How can one binder satisfy a surface where greasy side chains lie among charged and polar ones? The target is a bacterial N-acetyltransferase, and the site mixes leucine and valine on its strands with arginine, lysine and glutamate on its helices. Covering hydrocarbon is generally favorable, but a polar group that loses its water needs a new partner.

Target sequence: MIAPDLTPPAPITVGLELSNFDSGEFSLNEWLKRRAFKNHAAGASRCFVVCAGTEVIGYYSLSAGAVSHEAAPKAMRRNMPDPLPVLLLGRLAVDKRHHNRGIGQAILRDAMLRAVNVSGDAGVFALLVHALSDPAKQFYLSRGFVESPLQPMTLIMTLETVRSILAEPD

Starting nanobody: EVKLVESGGGLVQPGGSLRLSCAASGFDFIYYRFGWYRQTPGKQRDLVADITFLGSKNYGDSVKGRFTISRDNTKNTVYLQMNSLKPEDTAVYYCAAKDYDGPEYEYWGQGTQVTVSS

In silico complex, binder last:
């Protein structure tokens, strides 16, 4: 649940204030400022933002992708095509001024809900993320993701697990 | 601040092998798709191979089965293993990078010369 003083995650639009966004990761800040809207509008990835007024204070992106069977644990890939269709949670960032308010968890939950919605109309095996740091990795591991066998900073969560998590009471 | 630096080129006899390396810095390597392109004088750069950030590989028809692209995300390095080299593989080889959701390759190295001759 997003805090009441913030907008819920919504597609990025023109006219939002991006210049002061600082997640602590330079590459995530620059992508939002320079690429996010352009890539969203072109259909290369979809970007969803959380705002305080018109100021963006958090975002994530989703795009379609595929991974080889080798990139997924054997138990997950049984009876699945090669390559495995995935949704990539390509980037997720929260402005440092708003850390420790549960915004990252709320953004991830929004991404999970969208992934389930997409899976109703298209084949999606799993949600996939790359962690840029050990703290980020631990955040995802605690939320139902598991490591890729080939890439320890690449994490995967099947849509079956996503649905199970979203179905829990709370 | 983005840099791509190729190495490993040189002179080799037909049938020989070379391994090219591309050291990358100045961006979050794991988000990027990388390609090897080659160019002979007076011609456009041709795709040799590329590798997505998820590890999927594509090859030009003339090198399929002989060349192997790979990446090491812990060393921020992309490799091109070139086996069974032919004189027609002689070219300057360039490493290129783009964001996984970007439209075109934005970053290019200076190139490394590969010469295949007896």
């Amino acid at each position: 649940m997003i805090a009441p003083d913030l907008t819920p995650p919504a597609p990025i639009t023109v006219g939002l204030e991006l210049s002061n966004f600082d997640s602590g990761e330079f590459s995530l800040n620059e992508w939002l400022k320079r690429r996010a809207f352009k890539n969203h509008a072109a259909g290369a990835s979809r970007c969803f933002v959380v705002c305080a007024g018109t100021e963006v204070i958090g975002y994530y992106s989703l795009s379609a992708g595929a991974v080889s069977h080798e990139a997924a644990p054997k138990a997950m890939r049984r009876n699945m095509p090669d390559p495995l269709p995935v949704l990539l949670l390509g980037r997720l960032a929260v402005d440092k001024r708003h850390h420790n308010r549960g915004i990252g968890q709320a953004i991830l939950r929004d991404a999970m809900l969208r992934a389930v919605n997409v899976s109703g109309d298209a084949g999606v095996f799993a949600l996939l993320v790359h962690a840029l740091s050990d703290p980020a990795k631990q955040f995802y591991l605690s939320r139902g993701f598991v490591e890729s066998p080939l890439q320890p900073m690449t994490l995967i969560m099947t849509l079956e697990t996503v649905r199970s998590i979203l179905a829990e009471p709370d | 601040e983005v840099k791509l630096v190729e190495s490993g080129g040189g002179l080799v006899q037909p049938g020989g092998s070379l391994r090219l390396s591309c050291a990358a810095s100045g961006f979050d390597f794991i988000y990027y798709r990388f390609g090897w392109y080659r160019q002979t004088p007076g011609k456009q750069r041709d795709l040799v191979a590329d590798i997505t950030f998820l590890g999927s590989k594509n090859y030009g028809d003339s090198v399929k089965g002989r060349f192997t692209i790979s990446r090491d995300n812990t060393k921020n390095t992309v490799y091109l293993q070139m086996n069974s080299l032919k004189p027609e593989d002689t070219a300057v080889y360039y490493c290129a990078a783009k964001d996984y959701d970007g439209p075109e390759y934005e970053y290019w190295g200076q190139g490394t010369q590969v010469t295949v001759s007896s």

Every structure and outcome here is computed rather than measured, with binding predicted from a model's assessment of the interface. Residues are numbered sequentially along each chain, not by an antibody scheme. Each step edits the parent, the best nanobody so far, whose binding loops are CDR1, CDR2 and CDR3.

## Step 1: Ile30Lys and Phe53Tyr

Problem: Ile30 in CDR1 and Phe53 in CDR2 both rest on target His130, and Phe53 also meets target Leu88. What happens when they gain a charge and a hydroxyl, respectively?

Solution: The variant is a far poorer predicted binder. It has no reliable pose from which to read contacts. Burying either polar group may be costly.

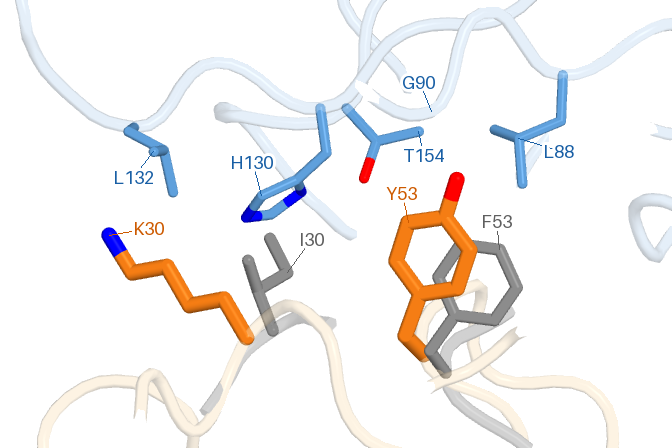
Ile30Lys and Phe53Tyr near target Leu88 and His130, with old side chains gray, new ones orange and target residues blue. These views use one predicted model apiece and draw its polar contacts as dashes; some don't hold up in repeat predictions, and the text doesn't count them.

## Step 2: Leu54Tyr and Asp101Trp

Problem: Leu54 in CDR2 lies against target Val67 and Leu128. Asp101 in CDR3 hydrogen-bonds to target Asn39 and Ser45 and touches Ala44. Do aromatic rings suit these places?

Solution: They give a far poorer predicted binder that cannot be placed with confidence. Crowding or lost hydrogen bonds could be responsible.

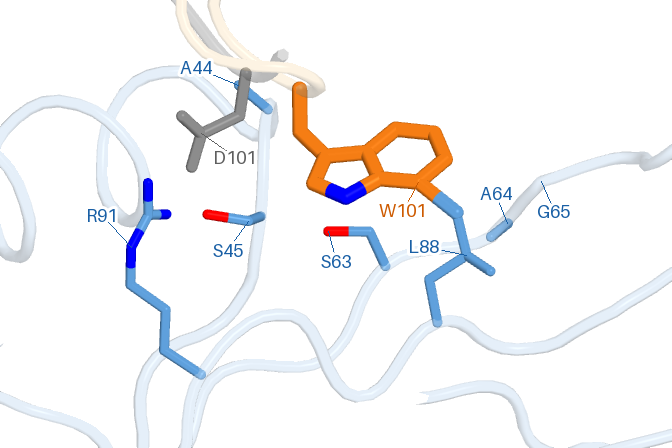
Asp101Trp with target Ala44, Ser45 and Arg91.

## Step 3: Asp101Ile

Problem: What if only Asp101 changes, offering hydrocarbon to its target partners Asn39 and Ser45?

Solution: This edit alone makes a far poorer predicted binder. The pose is uncertain, but isoleucine's side chain cannot hydrogen-bond, which suggests that aspartate's polar contacts matter.

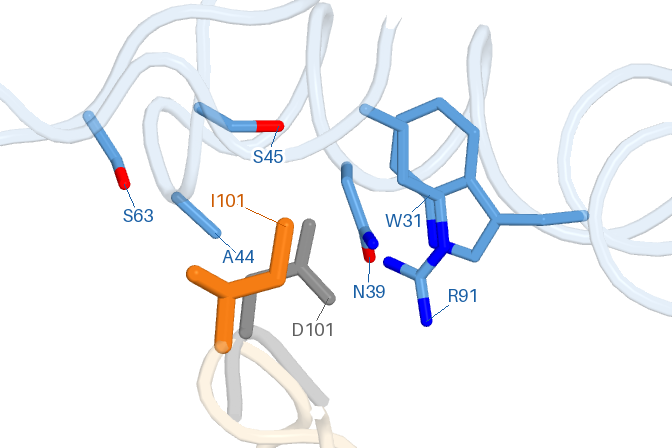
Asp101Ile with target Asn39, Ser45 and Arg91.

## Step 4: Asp28Tyr and Ile30Tyr

Problem: Asp28 hydrogen-bonds to target Ser27 and touches Leu132, while Ile30 sits on target His130. How do tyrosines fare in their place?

Solution: The result is a poorer predicted binder, again without a trustworthy pose. Added bulk or removal of the carboxylate may explain it.

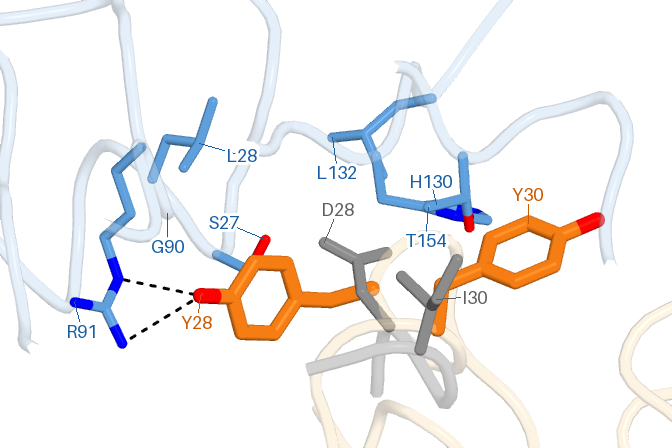
Asp28Tyr and Ile30Tyr with target Ser27, His130 and Leu132.

## Step 5: Gly55Leu and Ser56Val

Problem: In CDR2, Gly55 makes no lasting contact and Ser56 only grazes target Ala66. What do branched hydrophobic side chains do here?

Solution: They make a far better predicted binder, which becomes the parent. Leu55 touches target Glu70, Ala71, Leu150 and Gln151, and Val56 covers target Ala66, Val67, Ser68 and Pro83. The binder's backbone gains hydrogen bonds to target Ser68 and Gln151, although its Tyr31 loses one to target Gly90. Together the edits probably bury unused surface and settle the loop against the target.

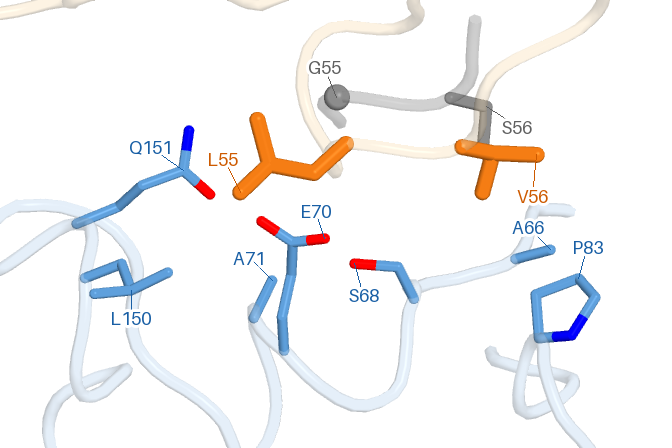
Gly55Leu and Ser56Val with target Ser68, Glu70, Pro83 and Leu150.

## Step 6: Tyr31Gly and Tyr107Trp

Problem: Tyr31 in CDR1 contacts target Leu28, Arg91, His130 and Leu132, while Tyr107 in CDR3 has no steady partner. What follows from removing one ring and enlarging the other?

Solution: Predicted binding is about the same, and the parent stays. Gly31 only brushes target His130, and Trp107 finds no lasting contact. Binder Tyr100 now touches and hydrogen-bonds to target Arg91, which may compensate.

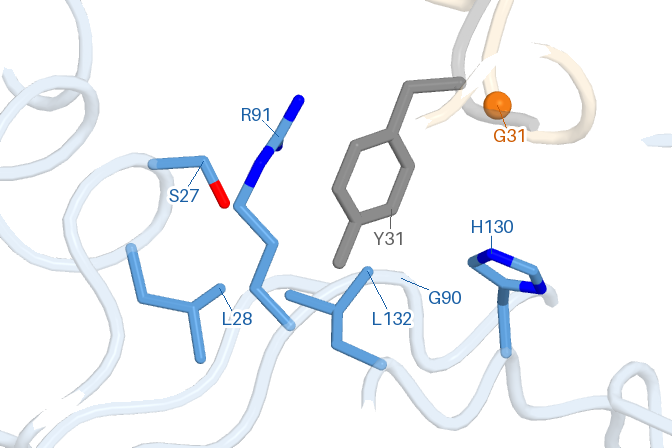
Tyr31Gly with target Leu28, Arg91, His130 and Leu132.

## Step 7: Phe53His

Problem: Phe53 leans on the target's strand residues Leu88 and His130, and its backbone bonds to target Gln151. How does a smaller, more polar ring compare?

Solution: Histidine gives a better predicted binder and is carried forward. It keeps the same partners, while binder Val56 slips off target Ala66, so the contacts do not explain the gain.

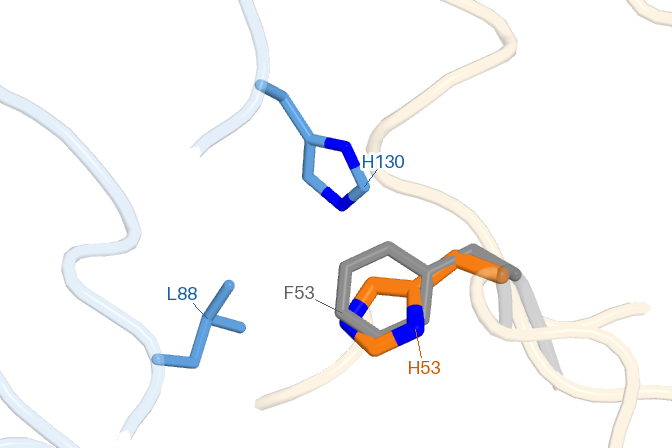
Phe53His with target Leu88 and His130.

## Step 8: Tyr100Val and Asp101Ser

Problem: Tyr100 in CDR3 covers target Leu88 and Gly90. Asp101 engages target Asn39, Ala44 and Ser45, and now forms a salt bridge with Arg91. Can smaller residues serve?

Solution: The pair yields a far poorer predicted binder. Val100 scarcely reaches target Leu88. Ser101 hydrogen-bonds to target Trp31, Asn39 and Arg91 but leaves Ala44 and Ser45. The new bonds apparently cannot replace the lost packing and charge.

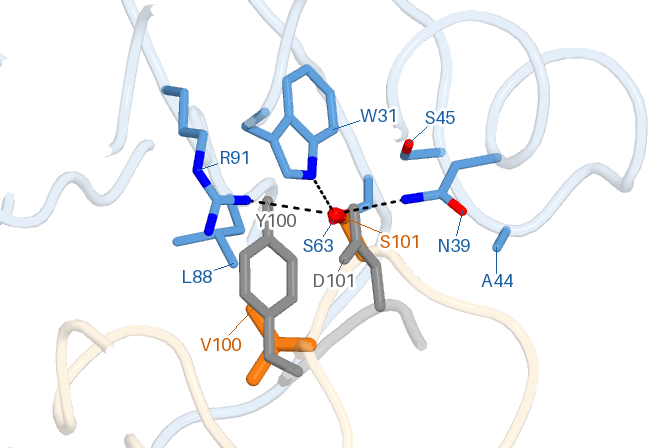
Tyr100Val and Asp101Ser with target Trp31, Asn39, Leu88 and Arg91.

## Step 9: Tyr31Ser and Leu54Phe

Problem: Tyr31 spans target Leu28, Arg91, His130 and Leu132, and Leu54 fits against target Ala66, Val67 and Leu128. What if the first shrinks and the second grows?

Solution: This is a far poorer predicted binder. Ser31 makes only glancing contact, while Phe54 adds target Leu88, His130 and Thr154. Since losing the Tyr31 ring is tolerated in step 6, suspicion falls on an oversized Phe54, though it is not tested alone. More contacts need not mean a better fit.

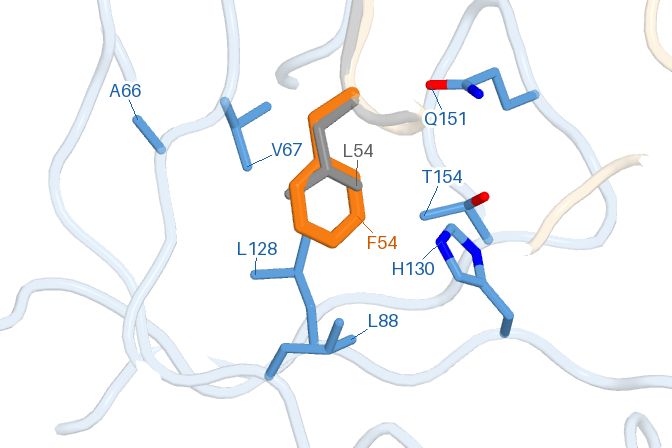
Leu54Phe with target Val67, Leu88, Leu128 and His130.

## Step 10: Tyr31Gln and Tyr100Phe

Problem: Tyr31, against target Leu28, Arg91, His130 and Leu132, trades its ring for an amide. Tyr100, over target Leu88 and Gly90, loses its hydroxyl. What is the net effect?

Solution: A poorer predicted binder results. Gln31 bonds to the backbone of target Gly90 but leaves Leu28 and Arg91. Phe100 keeps its packing and adds target Arg91. These contacts do not reveal which edit carries the cost.

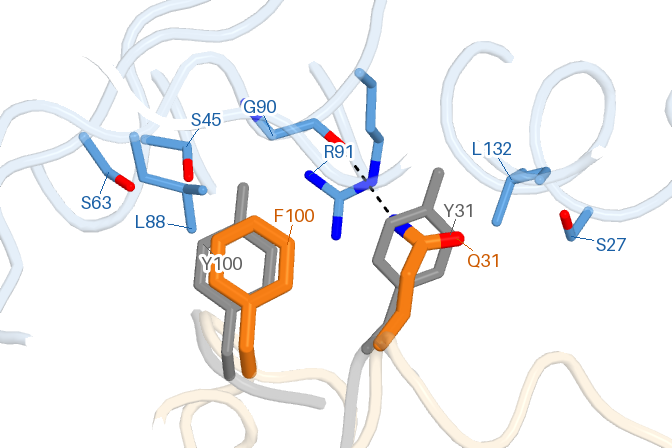
Tyr31Gln and Tyr100Phe with target Leu88, Gly90 and Arg91.

## Step 11: Ile30Asp

Problem: In this parent, Ile30 touches target His130 and Met153. Does a short acid suit that spot?

Solution: Aspartate makes a poorer predicted binder. It hardly reaches either residue, and binder His53 loses target Leu88. Although hydrogen bonds form elsewhere, this spot seems to prefer compact hydrocarbon.

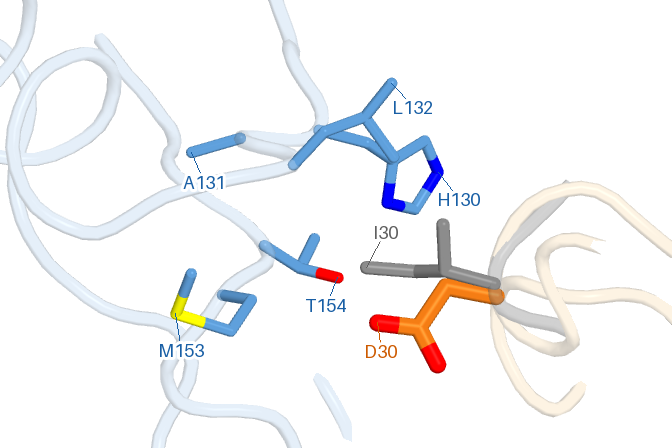
Ile30Asp with target His130 and Met153.

## Step 12: Tyr100Trp

Problem: Tyr100 lies across target Leu88 and Gly90. What does a larger ring do there?

Solution: The variant is a poorer predicted binder. Trp100 keeps target Leu88 but exchanges Gly90 for Ser63, and binder Asp101 stops packing against target Ala44 and Ser45. The bigger ring probably disturbs its neighbor.

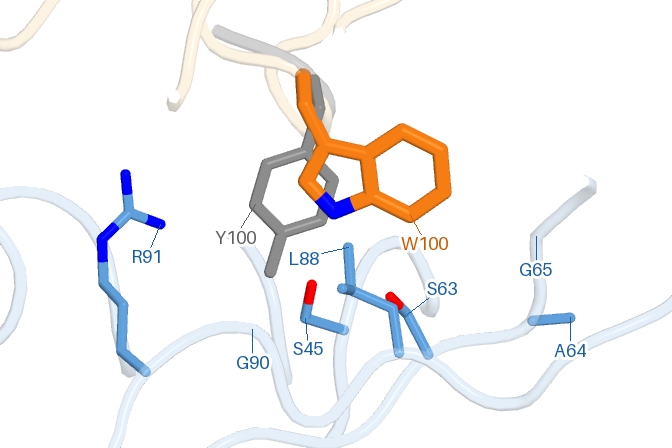
Tyr100Trp with target Ser63, Leu88 and Gly90.

## Step 13: Val56Trp and Tyr100Trp

Problem: Val56 meets target Val67, Ser68 and Pro83, and Tyr100 meets target Leu88 and Gly90. What if both become tryptophan?

Solution: Together they give a far poorer predicted binder. Trp100 has the same partners as in step 12, while Trp56 gains target Asp82 and loses Val67. The deeper drop suggests that position 56 accommodates a large ring badly.

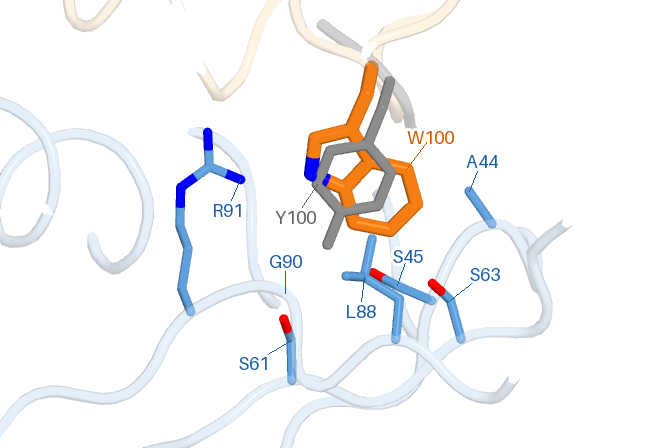
Tyr100Trp with target Ala44, Ser63 and Leu88.

## Step 14: His53Thr and Gly102Glu

Problem: His53 rests on target Leu88 and His130, while Gly102 in CDR3 has no stable contact. What comes of a small alcohol at the first and an acid at the second?

Solution: This is a better predicted binder and the new parent. Thr53 hydrogen-bonds to target His130. Glu102 forms salt bridges with target Arg35 and Lys38 and a hydrogen bond with Asn39, though binder Asp101 loses its bridge to target Arg91. Matching the helix's positive charge plausibly helps, but neither edit can be credited alone.

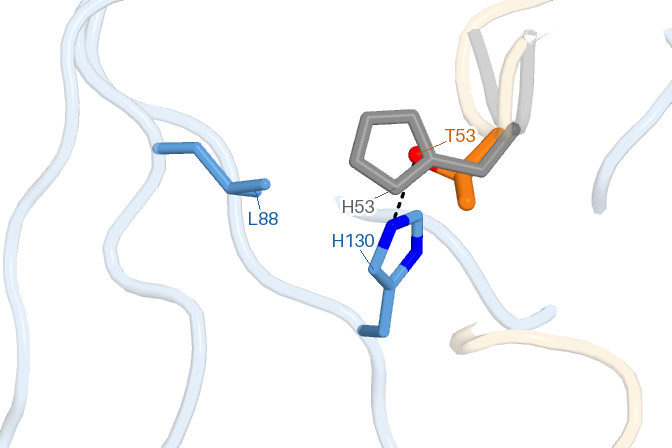
His53Thr with target Leu88 and His130.

## Step 15: Val56Ala

Problem: Val56 sits among target Ala66, Val67, Ser68 and Pro83. How does a lone methyl group compare?

Solution: Alanine leaves a poorer predicted binder. It only skims target Ala66 and Ser68. Read alongside step 13, this suggests that valine is near the size this patch accepts.

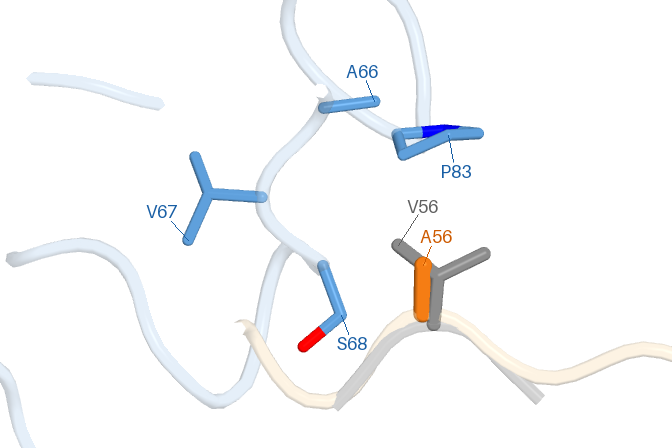
Val56Ala with target Ala66, Val67, Ser68 and Pro83.

## Step 16: Tyr31Trp and Leu55Gly

Problem: Tyr31 touches target Leu28, Arg91, His130 and Leu132, and Leu55 touches target Glu70, Ala71, Leu150 and Gln151. What if bulk moves from CDR2 to CDR1?

Solution: The exchange produces a far poorer predicted binder. Trp31 trades target Leu28 and Leu132 for Leu88 and Gly90. Gly55 keeps little contact, and its neighbors loosen their hold on target Ser68. Losing leucine is a likely cause, consistent with step 5, but Trp31 may contribute.

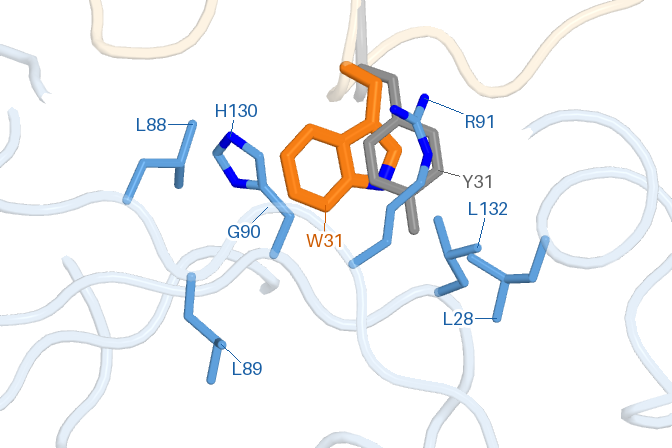
Tyr31Trp with target Leu88, Gly90, Arg91 and His130.

## Step 17: Leu55Lys and Asp99Tyr

Problem: Leu55 counts target Glu70 and Leu150 among its partners, and Asp99 in CDR3 forms a salt bridge with target Arg91. What happens when one gains a charge and the other loses it?

Solution: The design is a far poorer predicted binder. Lys55 bridges to target Glu70 but loses Ser68, Ala71 and Gln151, and Tyr99 merely leans on target Arg91. The pose shifts, stripping contacts from binder Asp28 and Ile30. The new salt bridge seemingly cannot repay these losses.

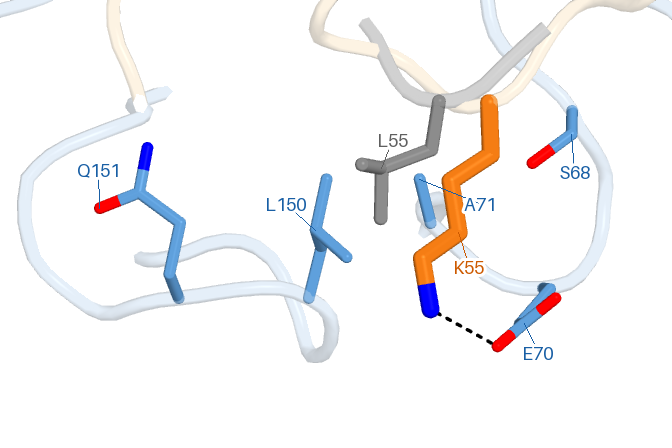
Leu55Lys with target Ser68, Glu70 and Leu150.

## What the predictions favor

The best of the series is the step 14 design, a far better predicted binder than the start. It carries Phe53Thr, Gly55Leu, Ser56Val and Gly102Glu.

Final sequence: EVKLVESGGGLVQPGGSLRLSCAASGFDFIYYRFGWYRQTPGKQRDLVADITTLLVKNYGDSVKGRFTISRDNTKNTVYLQMNSLKPEDTAVYYCAAKDYDEPEYEYWGQGTQVTVSS

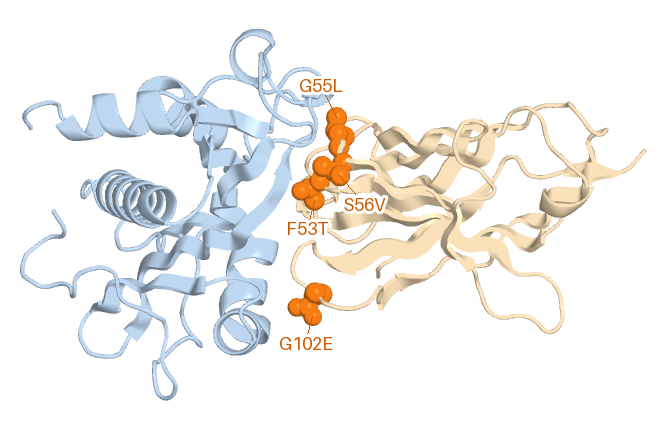
The final complex, with the target pale blue, the binder pale orange and side chains that differ from the start as orange spheres.

In CDR2, the predictions favor medium-sized aliphatic side chains. Leu54, Leu55 and Val56 cover the target around Val67, Pro83, Leu128 and Leu150, while the loop's backbone bonds to target Ser68 and Gln151. Position 53 accepts a polar residue beside target His130, and binder Lys57 pairs with target Glu70.

In CDR3, they favor acids. Asp99 faces target Arg91, Asp101 bonds to target Asn39 and Ser45, and Glu102 and Glu106 meet the target helix at Arg35. Tyrosine fares best of the residues tried at position 100, over target Leu88. In CDR1, they favor keeping Asp28 and the compact hydrophobe Ile30, whereas the Tyr31 ring is dispensable in at least one setting.

The predictions argue against large rings at binder positions 54 and 56, tryptophan at 100, trimming 55 or 56, a charge at 30 and a hydrophobe at 101. Several of these warnings rest on paired edits, and the firmest come from single edits at 30, 56, 100 and 101.